The target was a DUF5753 domain-containing protein from the Terrabacteria group, with this sequence, possibly a single domain of it: MASLSSLFVAGPGGVMTDEVGVVTGDLELCTELSDDGKLSAAVRYEGAEEWYAVTGGSCVLADPRDHEQVHSLLLGILHRPDG

The starting design was an antibody Fv, numbered sequentially along each chain: VH: EVQLVESGGGLVQPGGSLRLSCAASGFDIDGATMNWVRQAPGKGLEWVGEITIKQLDDTTHYAESVKGRFTISRDDSKNSLYLQMNSLKTEDTAVYYCARLEYIAVSGSDGDNYYAPWGQGTTVTVSS VL: DIVMTQTPLSLSVTPGQPASISCKSSQSLEGIFGRNALNWVLQKPGQSPQRLIYEASNRDSGVPDRFSGSGSGTDFTLKISRVEAEDVGVYYCMQRKKPVTFGQGTKLEIK

Co-folded model of the target and the binder:
Amino acid sequence: MASLSSLFVAGPGGVMTDEVGVVTGDLELCTELSDDGKLSAAVRYEGAEEWYAVTGGSCVLADPRDHEQVHSLLLGILHRPDG
Amino acid sequence: EVQLVESGGGLVQPGGSLRLSCAASGFDIDGATMNWVRQAPGKGLEWVGEITIKQLDDTTHYAESVKGRFTISRDDSKNSLYLQMNSLKTEDTAVYYCARLEYIAVSGSDGDNYYAPWGQGTTVTVSS
Amino acid sequence: DIVMTQTPLSLSVTPGQPASISCKSSQSLEGIFGRNALNWVLQKPGQSPQRLIYEASNRDSGVPDRFSGSGSGTDFTLKISRVEAEDVGVYYCMQRKKPVTFGQGTKLEIK
Repeated sequence: MASLSSLFVAGPGGVMTDEVGVVTGDLELCTELSDDGKLSAAVRYEGAEEWYAVTGGSCVLADPRDHEQVHSLLLGILHRPDG
Repeated sequence: EVQLVESGGGLVQPGGSLRLSCAASGFDIDGATMNWVRQAPGKGLEWVGEITIKQLDDTTHYAESVKGRFTISRDDSKNSLYLQMNSLKTEDTAVYYCARLEYIAVSGSDGDNYYAPWGQGTTVTVSS
Repeated sequence: DIVMTQTPLSLSVTPGQPASISCKSSQSLEGIFGRNALNWVLQKPGQSPQRLIYEASNRDSGVPDRFSGSGSGTDFTLKISRVEAEDVGVYYCMQRKKPVTFGQGTKLEIK
């Protein structure tokens, strides 16, 4: 298991999650790569302790070295700091 | 270091009301879903309800057996959780626990944050 | 609601012998990161419940390695490789994927 974590700001359209629906605002993204090559994404509110699964936020990586690039790509899509 | 302390239990007649308190220390309760769980004498554990994190607007959910009679609230300035119990019935007799039952931690960043504390419990007896 | 079924409901074990408790859920407990939202909780006589195992297989801090959890999806097992006198109490499985529910509890006694 390998994980990467980054802070970001979700805009009003937010991030859809399985547990609580759309979340917005100051968030943390975590991506985990399992030993069988499955990448999964979760978010939580900054300062909170609960993680929520990003809906549709998983895929299988053919090469584990791509994990960092996929994480960065997700941040680039999700980060919307303009209020 | 992480601690939950319940209080406010006692003897009450059917139809009465009682307010339970739970004081938290060592963590901020507004960042975690908090739960009330009860245990009737000689019985197993029964979930009563929850209050979600502040960013989810403190939304509450209740077991069907208590819905409409019990209300969970949180006072972030006192780091405290409350259970208001109205229209009490004899089947509400139990030890009541407050608890943080789970949050999911992330590898490498989460060593100290895997706490799932339970309080010591406070006894409510509903009897004529 | 997700129904949690424990077997056996009572277990009497000679000290030093193994013990095994089964927990089955009515729905899959696989959740975030493929982790199973299944905990084992121990309530020792006269005490409040304490978490023993989280995410099906991870021991809490201070839990002896004679305790092990396993399983995924709907079928989970708690094993004690060598039961000791201090292990007496009631063991509950619980799920947190939906509104929390508990198994009926398994009372462990020393024979």

All structures and effects on binding described here came from a predictive model, not from laboratory measurement.

The first variant combined VH T33S, L56P, Y103F and V106A, and came out far behind its parent, the starting design, in the prediction. In the parent, VH T33 hydrogen-bonded to target E50, VH L56 lay against target V20 and Y45, and VH V106 against target C30 and W51, while VH Y103 had no consistent partner. The model could not place the variant reliably, and no single swap could be blamed.

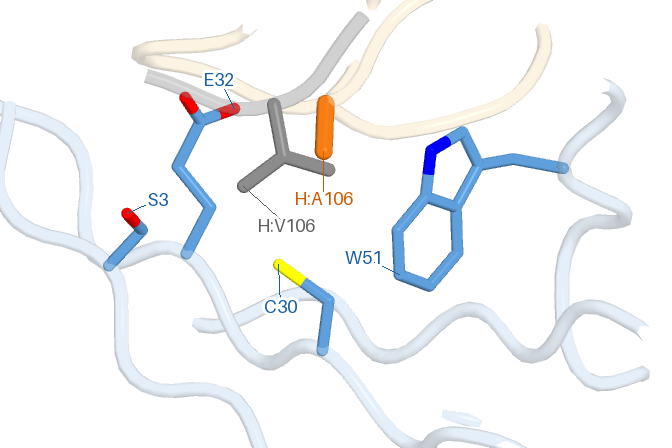
VH V106A beside target S3, C30, E32 and W51, with the old side chain in gray, the new one in orange and target residues in blue. Dashes in these pictures mark polar contacts in a single prediction; the text goes by what most predictions agree on, which may be fewer bonds.

The swap VH R100L made binding less likely, by the model. This CDR-H3 arginine had formed a salt bridge with target E49, whereas the shorter, uncharged leucine made no lasting contact. The loss suggested that a positive charge was useful opposite this acidic target loop.

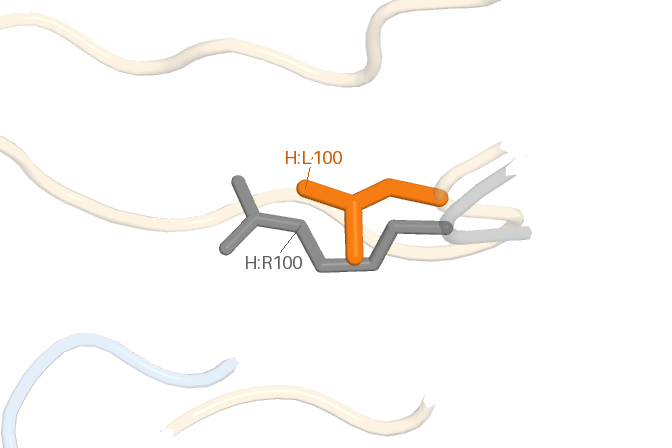
VH R100L, with the parent superimposed on the new pose and no target residue near enough to be drawn.

With VH I53M, in CDR-H2, the design fell far behind in the prediction. The isoleucine had rested against target Y45 and E50, and the methionine variant had no dependable pose. Both side chains are hydrophobic, so the compact, branched shape of isoleucine may have offered a fit that the longer, more flexible methionine could not.

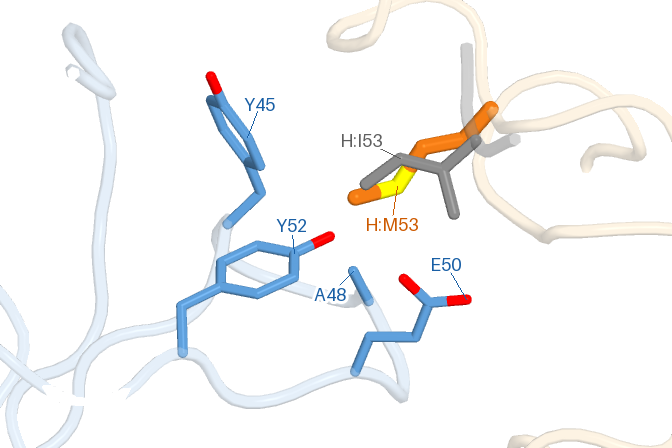
VH I53M among target Y45, A48, E50 and Y52.

In the same loop, VH L56F left the antibody far less likely to bind, by the model. Leucine had made nonpolar contact with target V20 and Y45, but with phenylalanine the position of the antibody became uncertain. A broad, rigid ring probably suited this patch poorly, despite being hydrophobic.

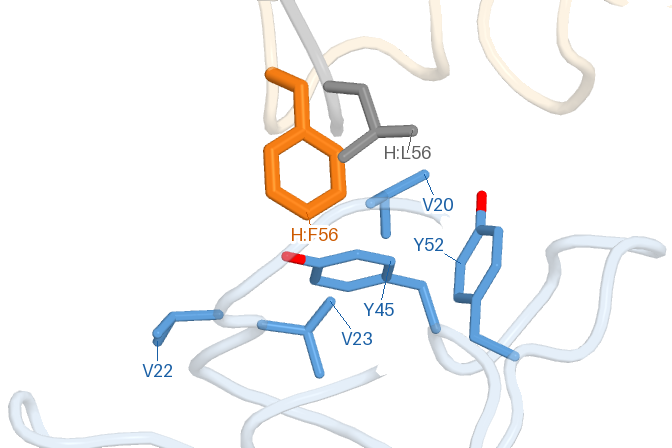
VH L56F with target V20, V22, V23, Y45 and Y52.

A variant carrying VH T33K, L56I, Y103S and S107P came out behind in the prediction. VH K33 replaced the threonine's hydrogen bonds to target E50 with a salt bridge, and its backbone bonded to target E49. VH I56 kept target V20 but exchanged Y45 for Y52, while VH S103 remained unengaged. VH P107 preserved the backbone hydrogen bond to target S3 and leaned on target S3 and E32. Elsewhere, VH E102 came close to target E50, and repulsion between these acids may have offset the new contacts, although the swaps could not be judged separately.

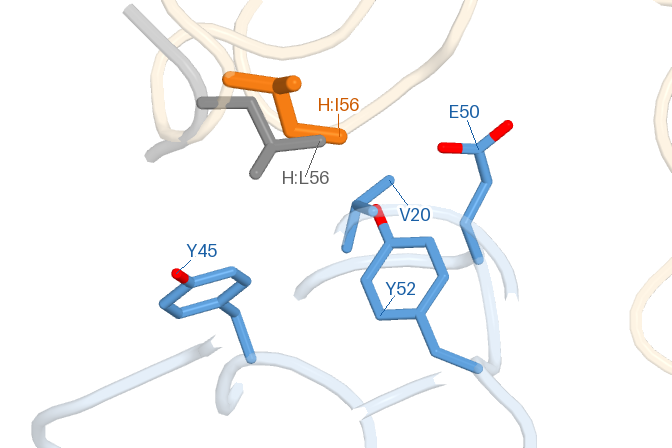
VH L56I near target V20, Y45, E50 and Y52.

VH I104F finished about level with the parent in the prediction. Old and new side chains alike lay against target W51, which suggested that this CDR-H3 position could accommodate either an aliphatic or an aromatic group. The swap was not kept.

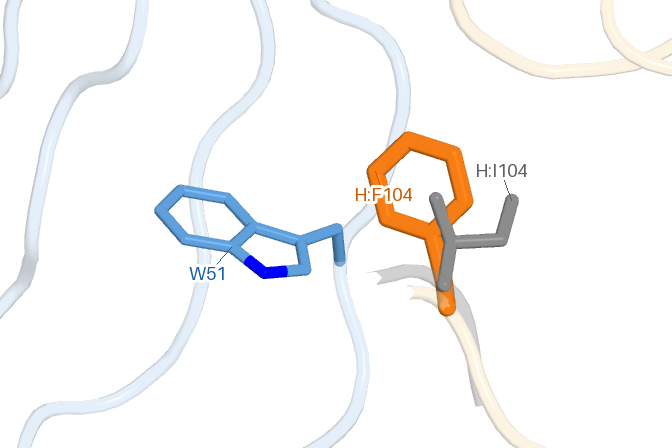
VH I104F next to target W51.

After the swap VH Y103A, binding was about as likely as before, by the model. Neither tyrosine nor alanine engaged the target consistently, and VL I32 lost its contact with target A42 at no evident cost. The ring appeared dispensable in this setting, but the parent retained it.

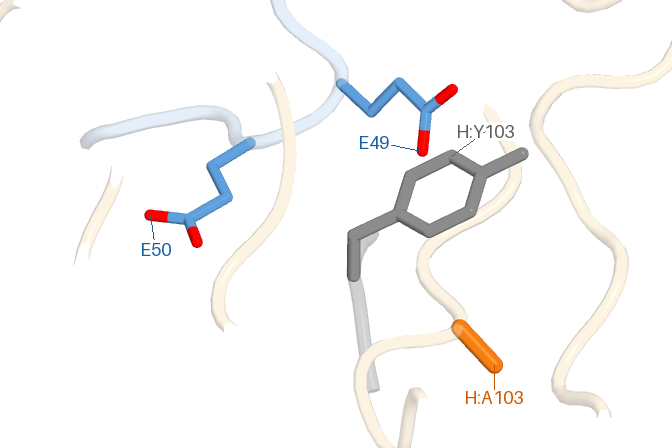
VH Y103A with target E49 and E50.

Combining VH L56F and S107G with VL I32T and R35K put the variant far behind in the prediction. In the parent, VL I32 nestled against target A42, W51, Y52 and A53, VL R35 paired with target E32, and the VH S107 backbone bonded to target S3. No trustworthy complex emerged to show what became of these contacts. Since VH L56F alone had caused a large setback, the result said little about the other swaps.

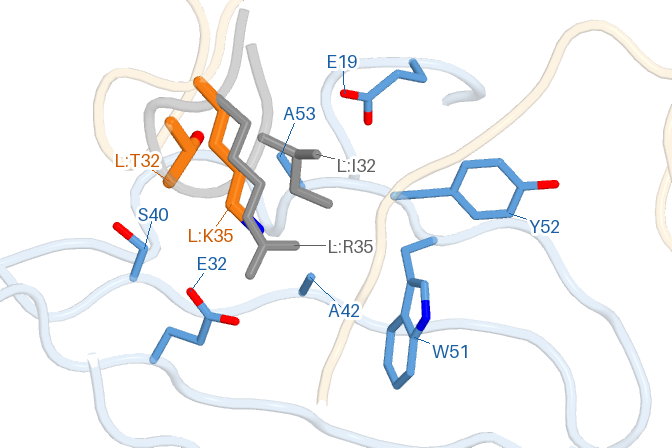
VL I32T and R35K, superimposed on the parent's pose, with target E19, E32, S40, A42, W51, Y52 and A53.

VH V106I came out neither ahead nor behind in the prediction. The slightly larger isoleucine maintained the valine's contact with target W51 but not with C30, while VL I32 gave up target A42 and reached target E19. The extra carbon seemed only to redistribute the packing, and valine stayed.

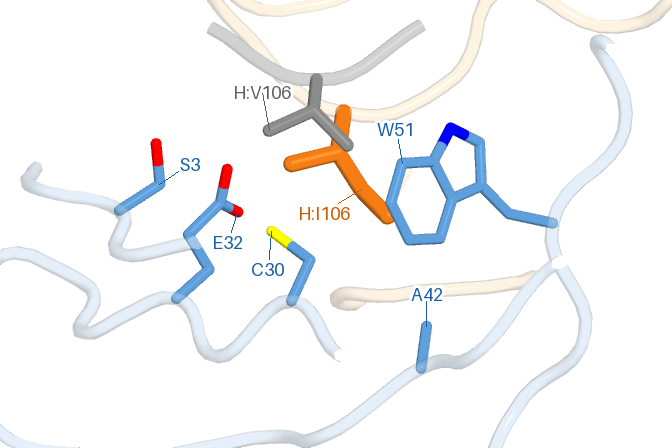
VH V106I among target S3, C30, E32, A42 and W51.

The variant VH L56Y was less likely to bind, by the model. The antibody shifted on the target, and the tyrosine met target L4 instead of V20 and Y45. The backbone hydrogen bond between VH G31 and target E49 disappeared, as did the contacts of VH V106 with target C30 and VL I32 with target Y52. Together with the phenylalanine result, this implied that the leucine's site did not readily accept a ring.

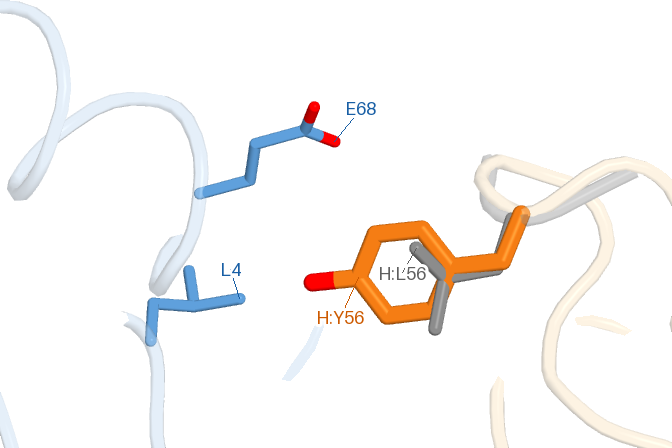
VH L56Y with target L4 and E68, the parent overlaid on the new pose.

The prediction was essentially unchanged by VH Q55H. Histidine lay against target Y45 as glutamine had, although VH V106 lost touch with target C30. Either polar side chain apparently served beside the target's ring, and the starting design remained the parent.

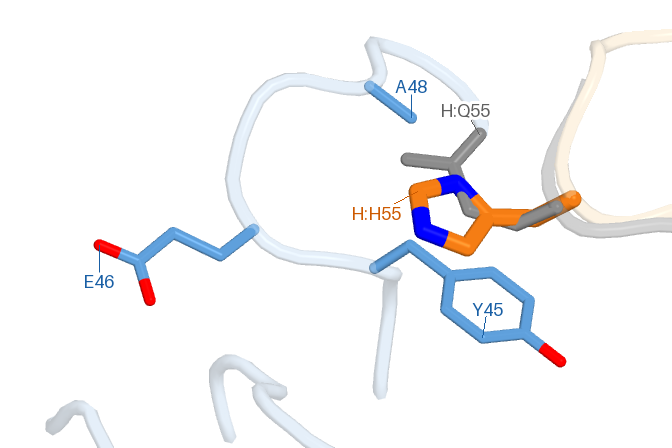
VH Q55H beside target Y45, E46 and A48.

VH V106P came out ahead in the prediction and became the new parent. Proline kept the valine's contacts with target C30 and W51, so the differences lay elsewhere. VH Q55 gained a hydrogen bond to the backbone of target E46, VH Y103 settled against target E19 and Y52, and VL F33 lost target A41. Because its ring restricts the backbone, proline may have held CDR-H3 in a favorable shape while still supplying a nonpolar surface.

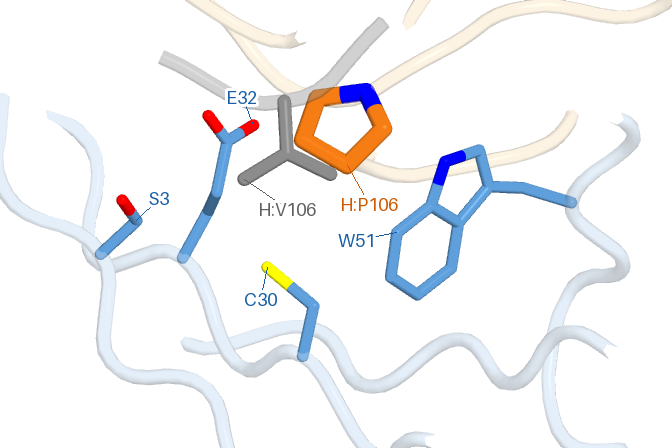
VH V106P with target S3, C30, E32 and W51.

Adding VH T33Q and I53F along with VL E30W and I32N made the design far less likely to bind, by the model. In the parent, VH T33 hydrogen-bonded to target E50, VH I53 touched target Y45, VL E30 formed a salt bridge with target K38, and VL I32 covered target W51, Y52 and A53. The variant could not be positioned with confidence. Added bulk, a lost charge pair and a polar amide on a hydrophobic patch were all plausible causes.

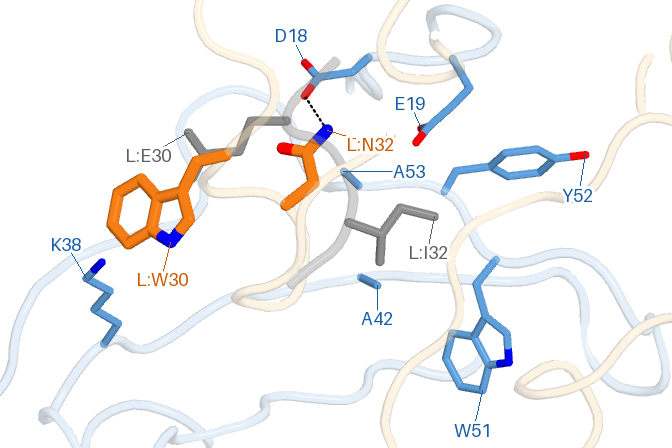
VL I32N and E30W with target D18, E19, K38, A42, W51, Y52 and A53.

VH G31E, in CDR-H1, roughly matched the parent in the prediction and was not adopted. The hydrogen bond to target E49 survived, as it joined backbone to backbone. The glutamate also pressed against that residue, bringing like charges together, while VH Y114 lost contact with it. These gains and losses may have cancelled.

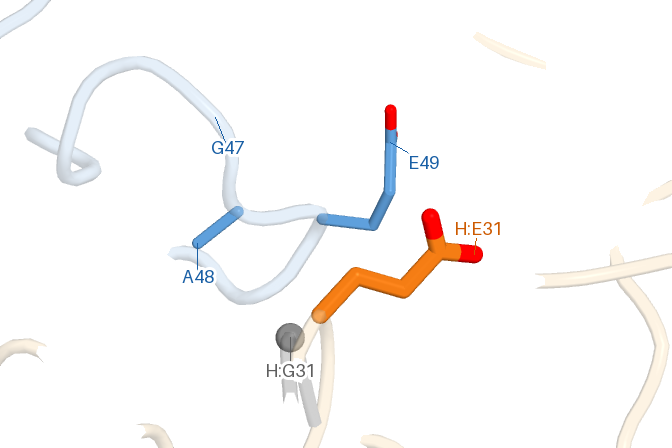
VH G31E alongside target G47, A48 and E49.

With VL I32V, in CDR-L1, binding became more likely, by the model, and the swap joined VH P106 in the parent. The smaller valine kept target W51 and Y52 but no longer reached A53, and VH Y103 drew away from target E19 and Y52. Since contacts were only lost, they did not explain the improvement.

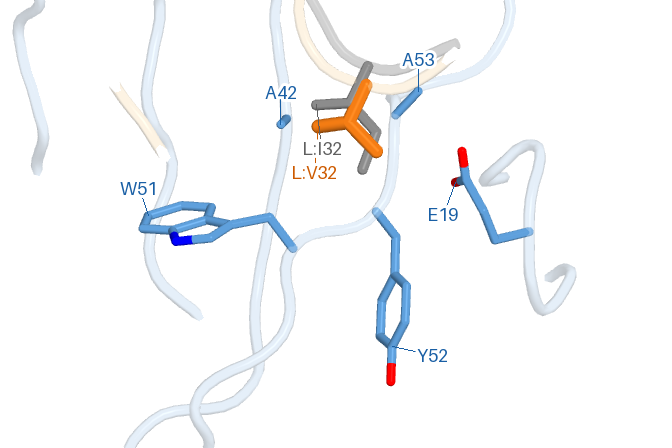
VL I32V among target E19, A42, W51, Y52 and A53.

A variant combining VH D58Y, L101I, E102A and S107A moved ahead in the prediction, and all four swaps were carried forward. VH positions 58, 101 and 102 had no persistent target contact before or after. VH A107 retained the serine's contact with target M1 and its backbone hydrogen bond to target E32, but replaced the side-chain bond to that glutamate with packing. VH A32 gained contact with target E49, while the hydrogen bonds from VH T33 to target E50 and from VH Q55 to target E46 were lost. Removing two acidic side chains may have eased repulsion from this acidic target, though no swap could be credited individually.

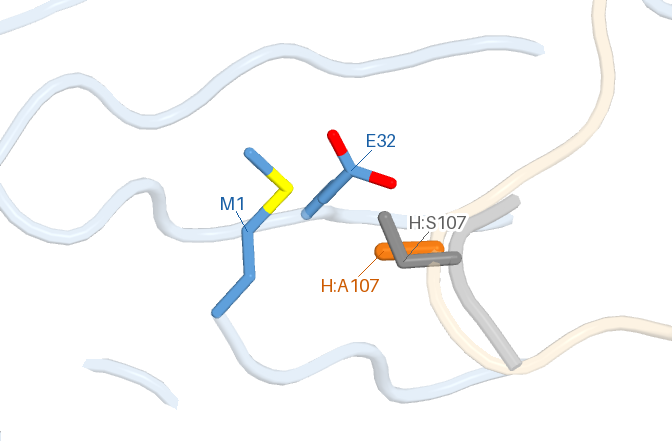
VH S107A beside target M1 and E32.

VH A107Y left the design about as likely to bind as its parent, by the model, so alanine stayed. Tyrosine preserved the contacts with target M1 and E32 and added a backbone hydrogen bond to target S3. With the hydrogen bonds coming from the main chain, the larger side chain apparently had little to add.

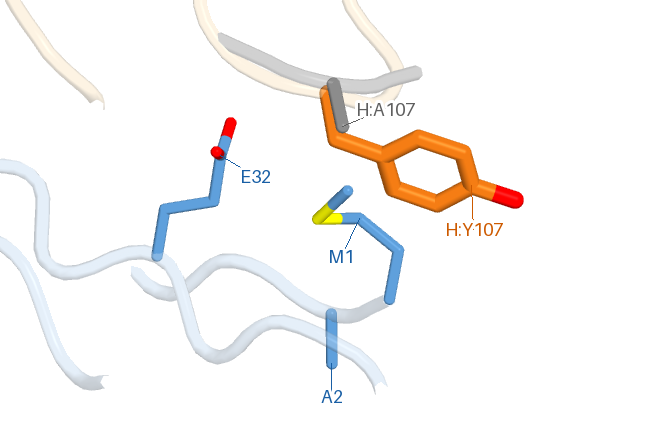
VH A107Y near target M1, A2 and E32.

Swapping in VH T33L, R100N and Y103R together with VL F33I sent the design far behind in the prediction. In the parent, VH T33 only grazed target E50, but VH R100 paired with target E49, VH Y103 hydrogen-bonded to target E19 and lay against it and E50, and VL F33 spanned target C30, E32, A42 and W51. The variant yielded no reliable pose. Losing the arginine at VH 100 probably contributed, given the earlier leucine result, but the share of each swap remained unknown.

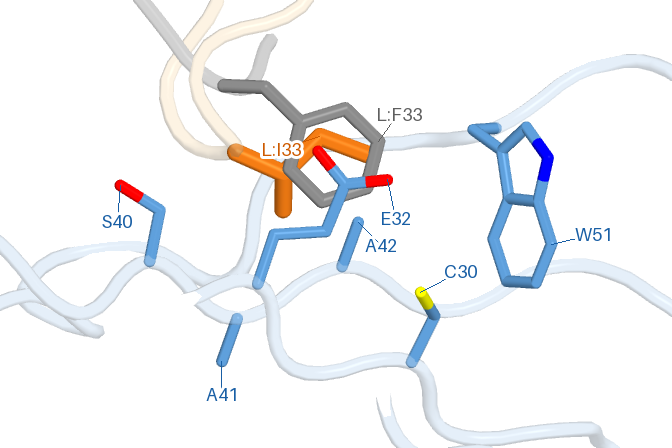
VL F33I with target C30, E32, S40, A41, A42 and W51.

The best design overall came out far ahead of the start in the prediction, with a confidently modelled interface. It carried VH D58Y, L101I, E102A, V106P and S107A, together with VL I32V.

Its sequence was: VH: EVQLVESGGGLVQPGGSLRLSCAASGFDIDGATMNWVRQAPGKGLEWVGEITIKQLDYTTHYAESVKGRFTISRDDSKNSLYLQMNSLKTEDTAVYYCARIAYIAPAGSDGDNYYAPWGQGTTVTVSS VL: DIVMTQTPLSLSVTPGQPASISCKSSQSLEGVFGRNALNWVLQKPGQSPQRLIYEASNRDSGVPDRFSGSGSGTDFTLKISRVEAEDVGVYYCMQRKKPVTFGQGTKLEIK

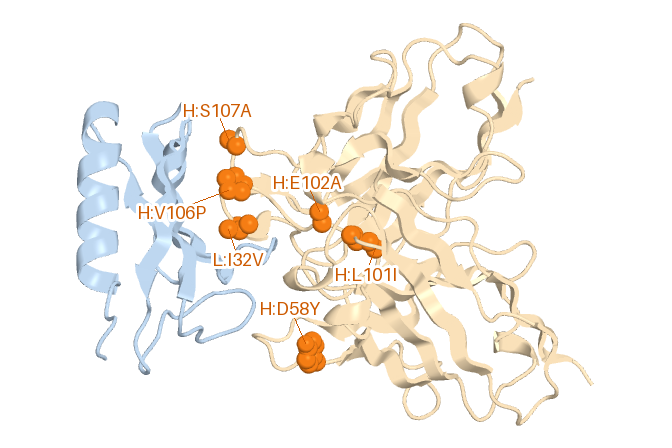
The whole final complex, with the target in pale blue, the binder in pale orange and side chains differing from the start as orange spheres.

Taken together, the predictions favored compact nonpolar side chains on the target's hydrophobic patches: proline at VH 106 against target C30 and W51, leucine at VH 56 against target V20 and Y45, and valine at VL 32, which in the final complex rested on target A53. VL F33 supplied an aromatic face beside target W51, although it was never varied alone. Isoleucine was strongly preferred to methionine at VH 53, even though it was not among the final contacts.

Around these patches, the predictions favored positive charge opposite the target's glutamates, most clearly VH R100 at target E49. In the final model, VL R35 and R96 also paired with target E32 and E50, respectively, and hydrogen bonds joined VH Y103 to target E19, VH Y114 to target R44, and the backbones of VH G31 and A107 to target E49 and E32. VH positions 31, 55, 104 and 107 tolerated the single swaps tried without benefiting from them. By the model, the changes to avoid were an aromatic ring at VH 56, methionine at VH 53, loss of the arginine at VH 100, and replacement of several contacting residues at once.